Nanobody variants against a bacterial Ead/Ea22-like family protein

The binder covers two helical stretches and their connecting loop on a bacterial Ead/Ea22-like family protein, a surface where hydrophobic side chains lie among charged ones. Structures and outcomes alike are computed: a prediction's score, not an experiment, settles each comparison.

Target sequence: MSDINKQARDKLKSAAAKAADNFDPNMFVETRDVLGLLDELEAAEKRIAELERKEQHSERQSVIDALAGSGEEWSDIEEYMQKWDAERASAAGKGE

Starting nanobody: AVQLQASGGGFVQPGGSLRLSCAASGFSISTYTMGWFRQAPGKEREFVSAINSGGSITYYADSVKGRFTISRDNSKNTVYLQMNSLRAEDTATYYCAAGPKKKRPGGQTYDYWGQGTQVTVSS

Folding the sequences together gives this model.
Amino acid sequence: MSDINKQARDKLKSAAAKAADNFDPNMFVETRDVLGLLDELEAAEKRIAELERKEQHSERQSVIDALAGSGEEWSDIEEYMQKWDAERASAAGKGE
Amino acid sequence: AVQLQASGGGFVQPGGSLRLSCAASGFSISTYTMGWFRQAPGKEREFVSAINSGGSITYYADSVKGRFTISRDNSKNTVYLQMNSLRAEDTATYYCAAGPKKKRPGGQTYDYWGQGTQVTVSS
């Protein structure tokens, strides 16, 4: 549960705060707590990427639905969506 | 001989899933728009879903949007309909069809029609 993960994060924050209060530049923590936090971060990053991809797909489908609903033919929709897809790929540009 | 063979129907409980397949023979679907239609007893045939020749554009009837997914595999000369969250009102004979690009999605005139496969959603 997310509460258990929050407890692990709070444990690490408390250890860091105690070290800071003692003017200690170093602290010892359990390796499994650090690895667990890094795994949680990686999972969160993957979930964010998945949600962004899902949102873009839903937006794209809304454009297709609007064109089809207005009576556009397949060929005209294809032409429009080629430009739309190209612009979205450019706007999503990673500085690649 | 040109044929479209739909399969994958069956009995399923409400909330269940089925995957329909439509295999073409005697022609290549690679340049065709493909569609799924359905007809319940005593009702007119209604549009369900369609997909363009390259597979990049899909369109759905409002009644199935979010529950059904159309796809195609041109290398297998086959189009699919994944049906999730099935309801009693989805009970019908499902037909696949192949048509031209110069028509509107959903209202396309289709050149080839397959034999249907029965889908029955009942508790």

Numbering runs sequentially along each chain, and residues belong to the binder unless marked as the target's. At the start, T33 in CDR1, A50, N52 and I57 in CDR2, and P105 in CDR3 all lie against target W74.

1. Problem: How do I51W and I57F in CDR2, with K102I in CDR3, compare with the start? Solution: The mutant is inferior by the score. Originally I57 nestles against target I64, W74, I77, E78 and M81, while I51 and K102 only graze the target. The mutant cannot be placed reliably, and no single replacement can be blamed.

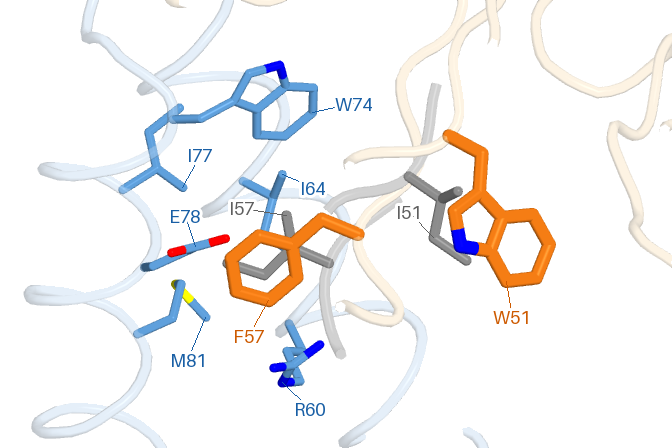
I57F and I51W near target I64, W74, I77 and M81, with old side chains gray, new ones orange and target residues blue. In every panel, a dashed line is a polar contact in that particular model; the description keeps to bonds found in a majority of the models.

2. Problem: What follows from S56R, I57F and Y59R, all in CDR2? Solution: They are predicted to impair binding severely. S56 had a backbone hydrogen bond to target R60, and Y59 rested on target A68. No dependable pose emerges; crowding at 57 or repulsion between R56 and target R60 might contribute.

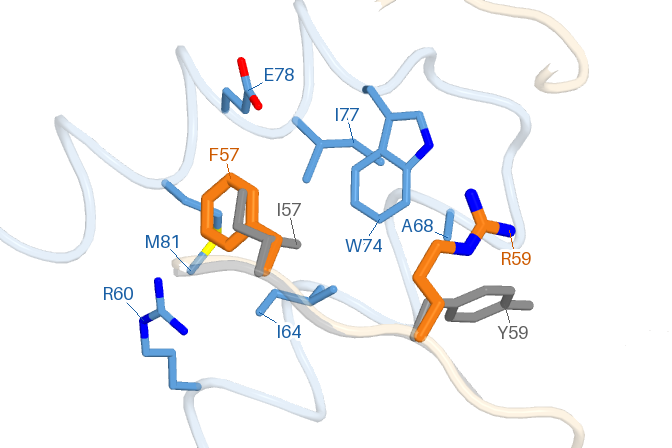
I57F and Y59R laid onto the earlier pose, near target R60, I64, A68 and W74.

3. Problem: What does K103Q in CDR3 do? Solution: It is predicted to improve binding and is carried forward. Glutamine, like lysine, forms a main-chain hydrogen bond with target W74, while a similar bond between K101 and target S75 disappears. These contacts do not explain the gain.

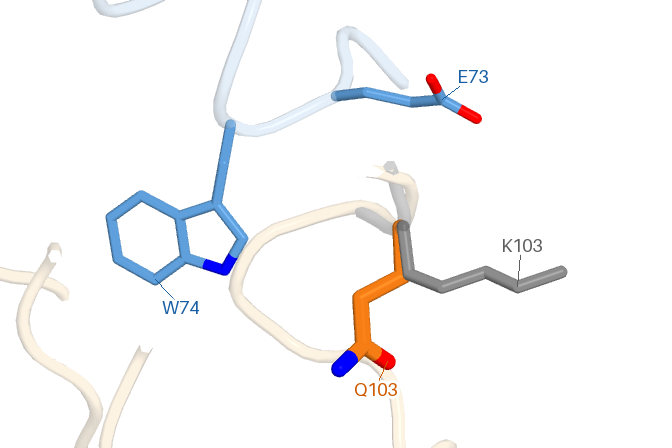
K103Q beside target E73 and W74.

4. Problem: How does N52T in CDR2 fare against the best design so far? Solution: It is expected to reduce affinity sharply. N52 lay against target W74 and hydrogen-bonded to target E78, whereas the mutant has no reliable placement. Threonine branches close to the backbone and may fit this spot less well.

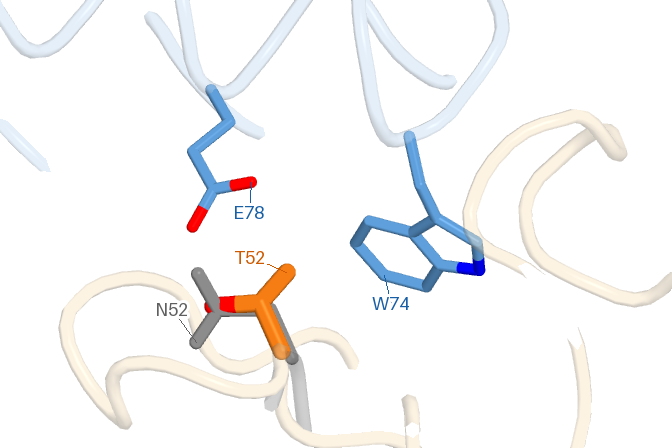
N52T beside target W74 and E78.

5. Problem: What happens with T33R, S56W and P105V, one in each CDR? Solution: The combination is predicted to destabilize the complex. R33 adds a salt bridge to target E78, and W56 reaches target E78, M81 and Q82, but V105 lacks proline's contact with target I77. K101 also loses a salt bridge to target E78 and a main-chain bond to target W74. The losses may outweigh the gains, though no replacement is tested alone.

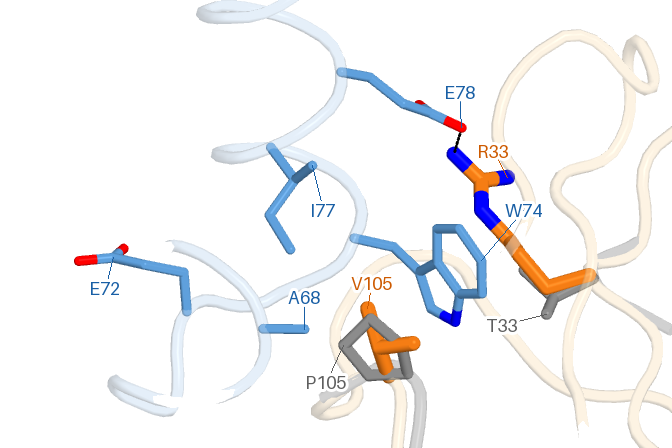
P105V and T33R with target A68, W74, I77 and E78.

6. Problem: What happens when T33R comes with P100T and G106A in CDR3? Solution: This mutant is superior by the score and becomes the best design so far. R33 keeps threonine's contact with target W74 and pairs its positive charge with target E78. Position 100 still only brushes target W74, and 106 makes no lasting contact. Elsewhere, K101 gains hydrogen bonds to target S75 and Y59 reaches target D65, while N52 and K101 lose their polar links to target E78 and T58 loses one to target Q61. The new salt bridge plausibly helps, but credit belongs to the replacements as a group.

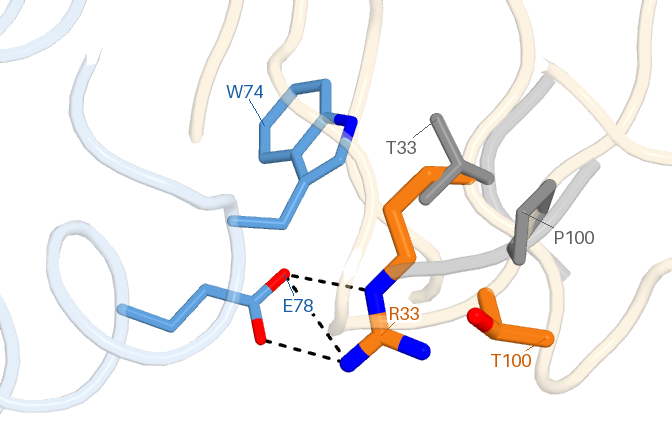
T33R and P100T with target W74 and E78.

7. Problem: What is the effect of R33P in CDR1? Solution: It is predicted to be highly damaging. Proline still touches target W74 but cannot form the salt bridge to target E78. This suggests that the charge pair matters, although proline may also distort the loop.

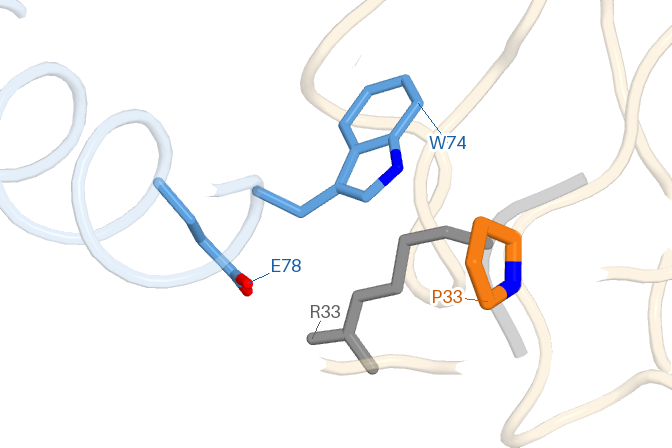
R33P beside target W74 and E78.

8. Problem: How does I57W in CDR2 perform alone? Solution: It is far inferior by the score. Isoleucine spanned both target helices, from I64 to I77 and M81, and with tryptophan no trustworthy pose is found. The large ring probably exceeds the room available.

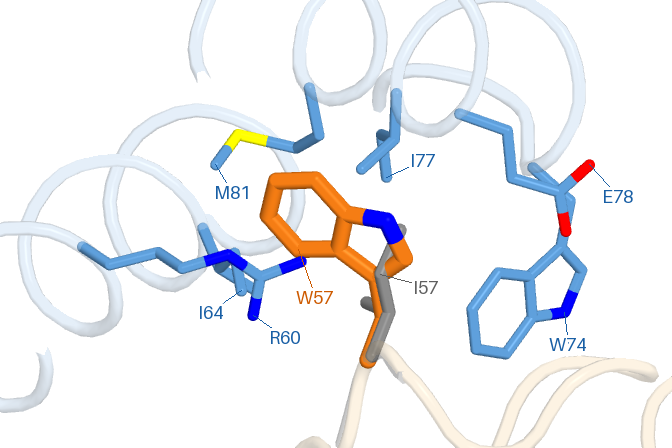
I57W laid onto the earlier pose, among target I64, W74, I77 and M81.

9. Problem: What do T100V, K101Y and Y110W do together in CDR3? Solution: They are expected to reduce affinity greatly. K101 had main-chain bonds with target W74 and S75, and Y110 hydrogen-bonded to target W74, which T100 scarcely reached. The new contacts are uncertain, but larger rings might disturb this bonding.

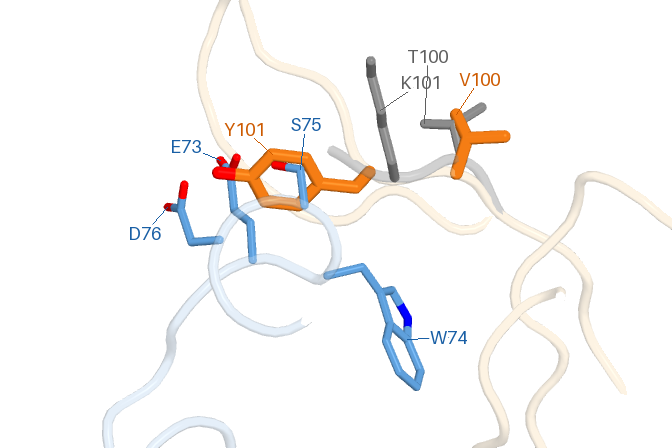
K101Y and T100V laid onto the earlier pose, near target E73, W74, S75 and D76.

10. Problem: What comes of K102H in CDR3? Solution: It is predicted to be tolerated, with essentially no change, and is not carried forward. Lysine and histidine both merely skim target E73, so this side chain probably contributes little.

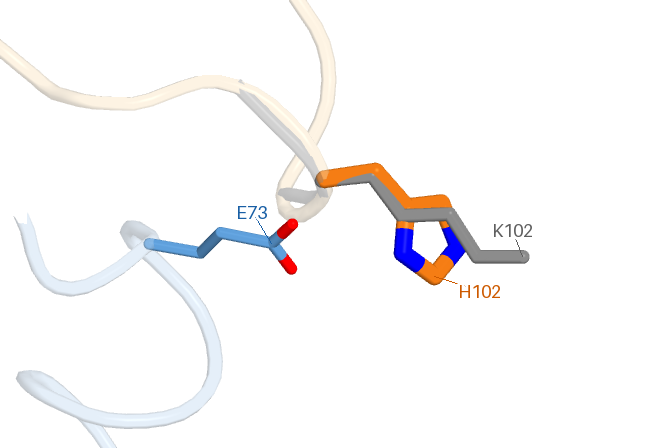
K102H beside target E73.

11. Problem: How does N52K in CDR2 affect the complex? Solution: It is predicted to destabilize it strongly. N52 rested on target W74, and the mutant finds no convincing pose. Lysine could in principle pair with target E78, but its length may be hard to accommodate.

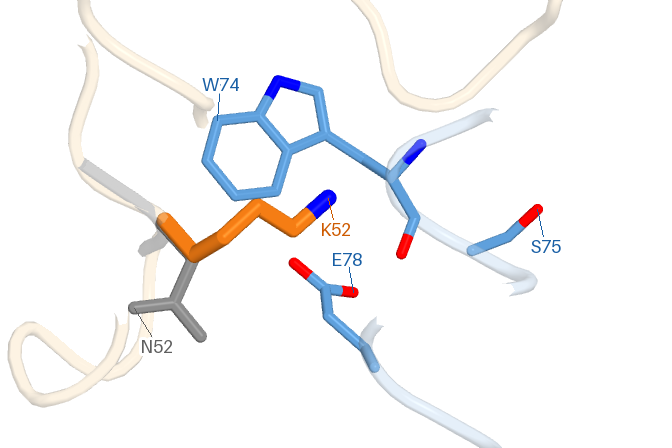
N52K laid onto the earlier pose, near target W74, S75 and E78.

12. Problem: What results from S56E in CDR2 with T100Y and K101Y in CDR3? Solution: By the score, the mutant is far inferior. S56 had a backbone bond to target R60, T100 made little contact, and K101 held target W74 and S75; the new arrangement is unresolved. K101Y also appears in mutant 9, which makes it a suspect without isolating it.

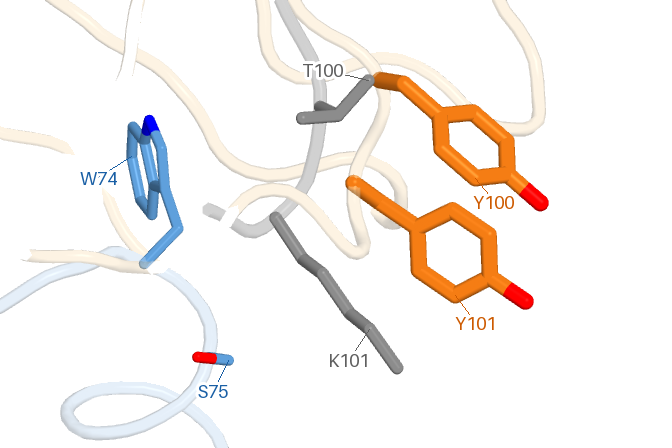
K101Y and T100Y laid onto the earlier pose, near target W74 and S75.

13. Problem: What does A50F in CDR2 change? Solution: It is predicted to impair binding. Phenylalanine touches target W74 as alanine did, and Y59 and Q103 now lean on that residue too. However, N52 loses contact with it, and K101 loses its hydrogen bonds to target S75. The added bulk seems to displace useful neighbours.

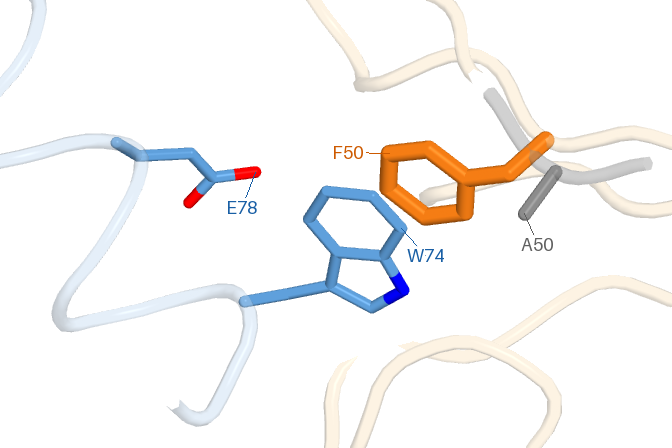
A50F beside target W74 and E78.

14. Problem: How does N52R in CDR2 fare? Solution: This replacement is predicted to be very damaging. Asparagine's contact with target W74 gives way to an uncertain pose. Together with threonine and lysine, arginine suggests that this position depends on asparagine's compact shape and polar amide.

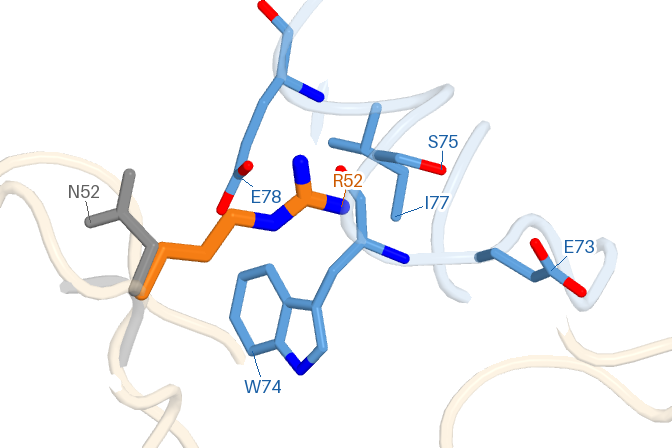
N52R laid onto the earlier pose, near target W74, S75, I77 and E78.

15. Problem: What is the outcome of Y59Q in CDR2? Solution: It is expected to reduce affinity substantially. Tyrosine lay across target D65 and A68, whereas glutamine contacts and hydrogen-bonds to target W74. The new bond apparently cannot make up for a broad ring covering the helix.

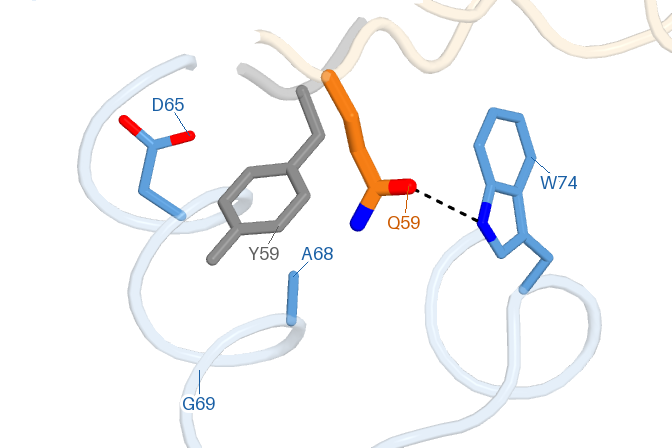
Y59Q with target D65, A68, G69 and W74.

16. Problem: What follows from I57V in CDR2 with R104H and Y110A in CDR3? Solution: The set is predicted to impair binding greatly. I57 sat between the target helices, R104 lay on target G71 and E73, and Y110 bonded to target W74. Shorter side chains may forfeit these contacts, but without a reliable pose or separate tests the cause stays open.

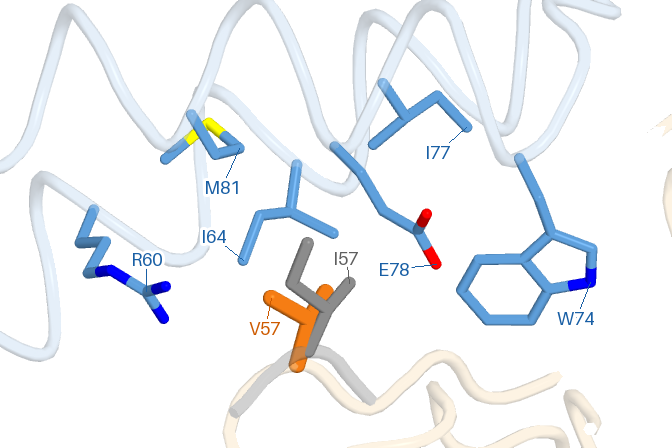
I57V laid onto the earlier pose, among target I64, W74, I77 and M81.

The best design overall is mutant 6, which carries T33R, P100T, K103Q and G106A. It is far superior to the start by the score, and its interface is predicted with moderate confidence.

Final sequence: AVQLQASGGGFVQPGGSLRLSCAASGFSISTYRMGWFRQAPGKEREFVSAINSGGSITYYADSVKGRFTISRDNSKNTVYLQMNSLRAEDTATYYCAAGTKKQRPAGQTYDYWGQGTQVTVSS

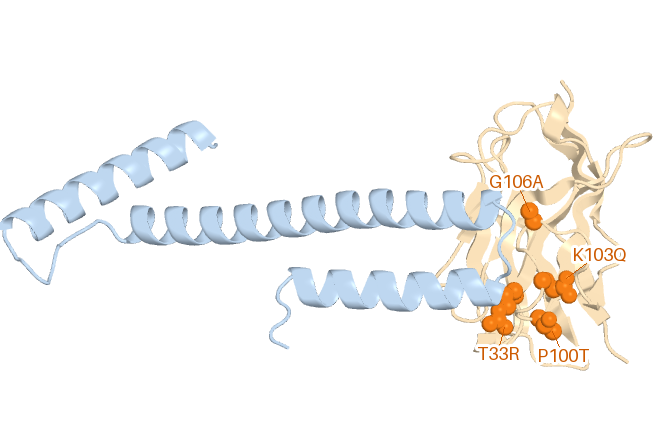
The whole final complex, with the target pale blue, the binder pale orange and side chains that differ from the start as orange spheres.

The predictions favor a binder that surrounds target W74 closely without crowding it. In CDR1 they prefer arginine to proline at 33, where it pairs with target E78. In CDR2 they favor small alanine at 50, asparagine at 52, aliphatic isoleucine at 57 between the helices, and tyrosine at 59 over target D65 and A68.

In CDR3, the favored design uses K101 and Q103 for main-chain bonds around target W74, R104 against the target loop, P105 for hydrophobic contact and Y110 for a hydrogen bond. The preferences at 101, 104, 105 and 110 are less certain because they rest on combined replacements, while 102 accepts lysine or histidine. The predictions argue against bulky rings at 50 and 57, threonine or long basic side chains at 52, and trading the ring at 59 for glutamine.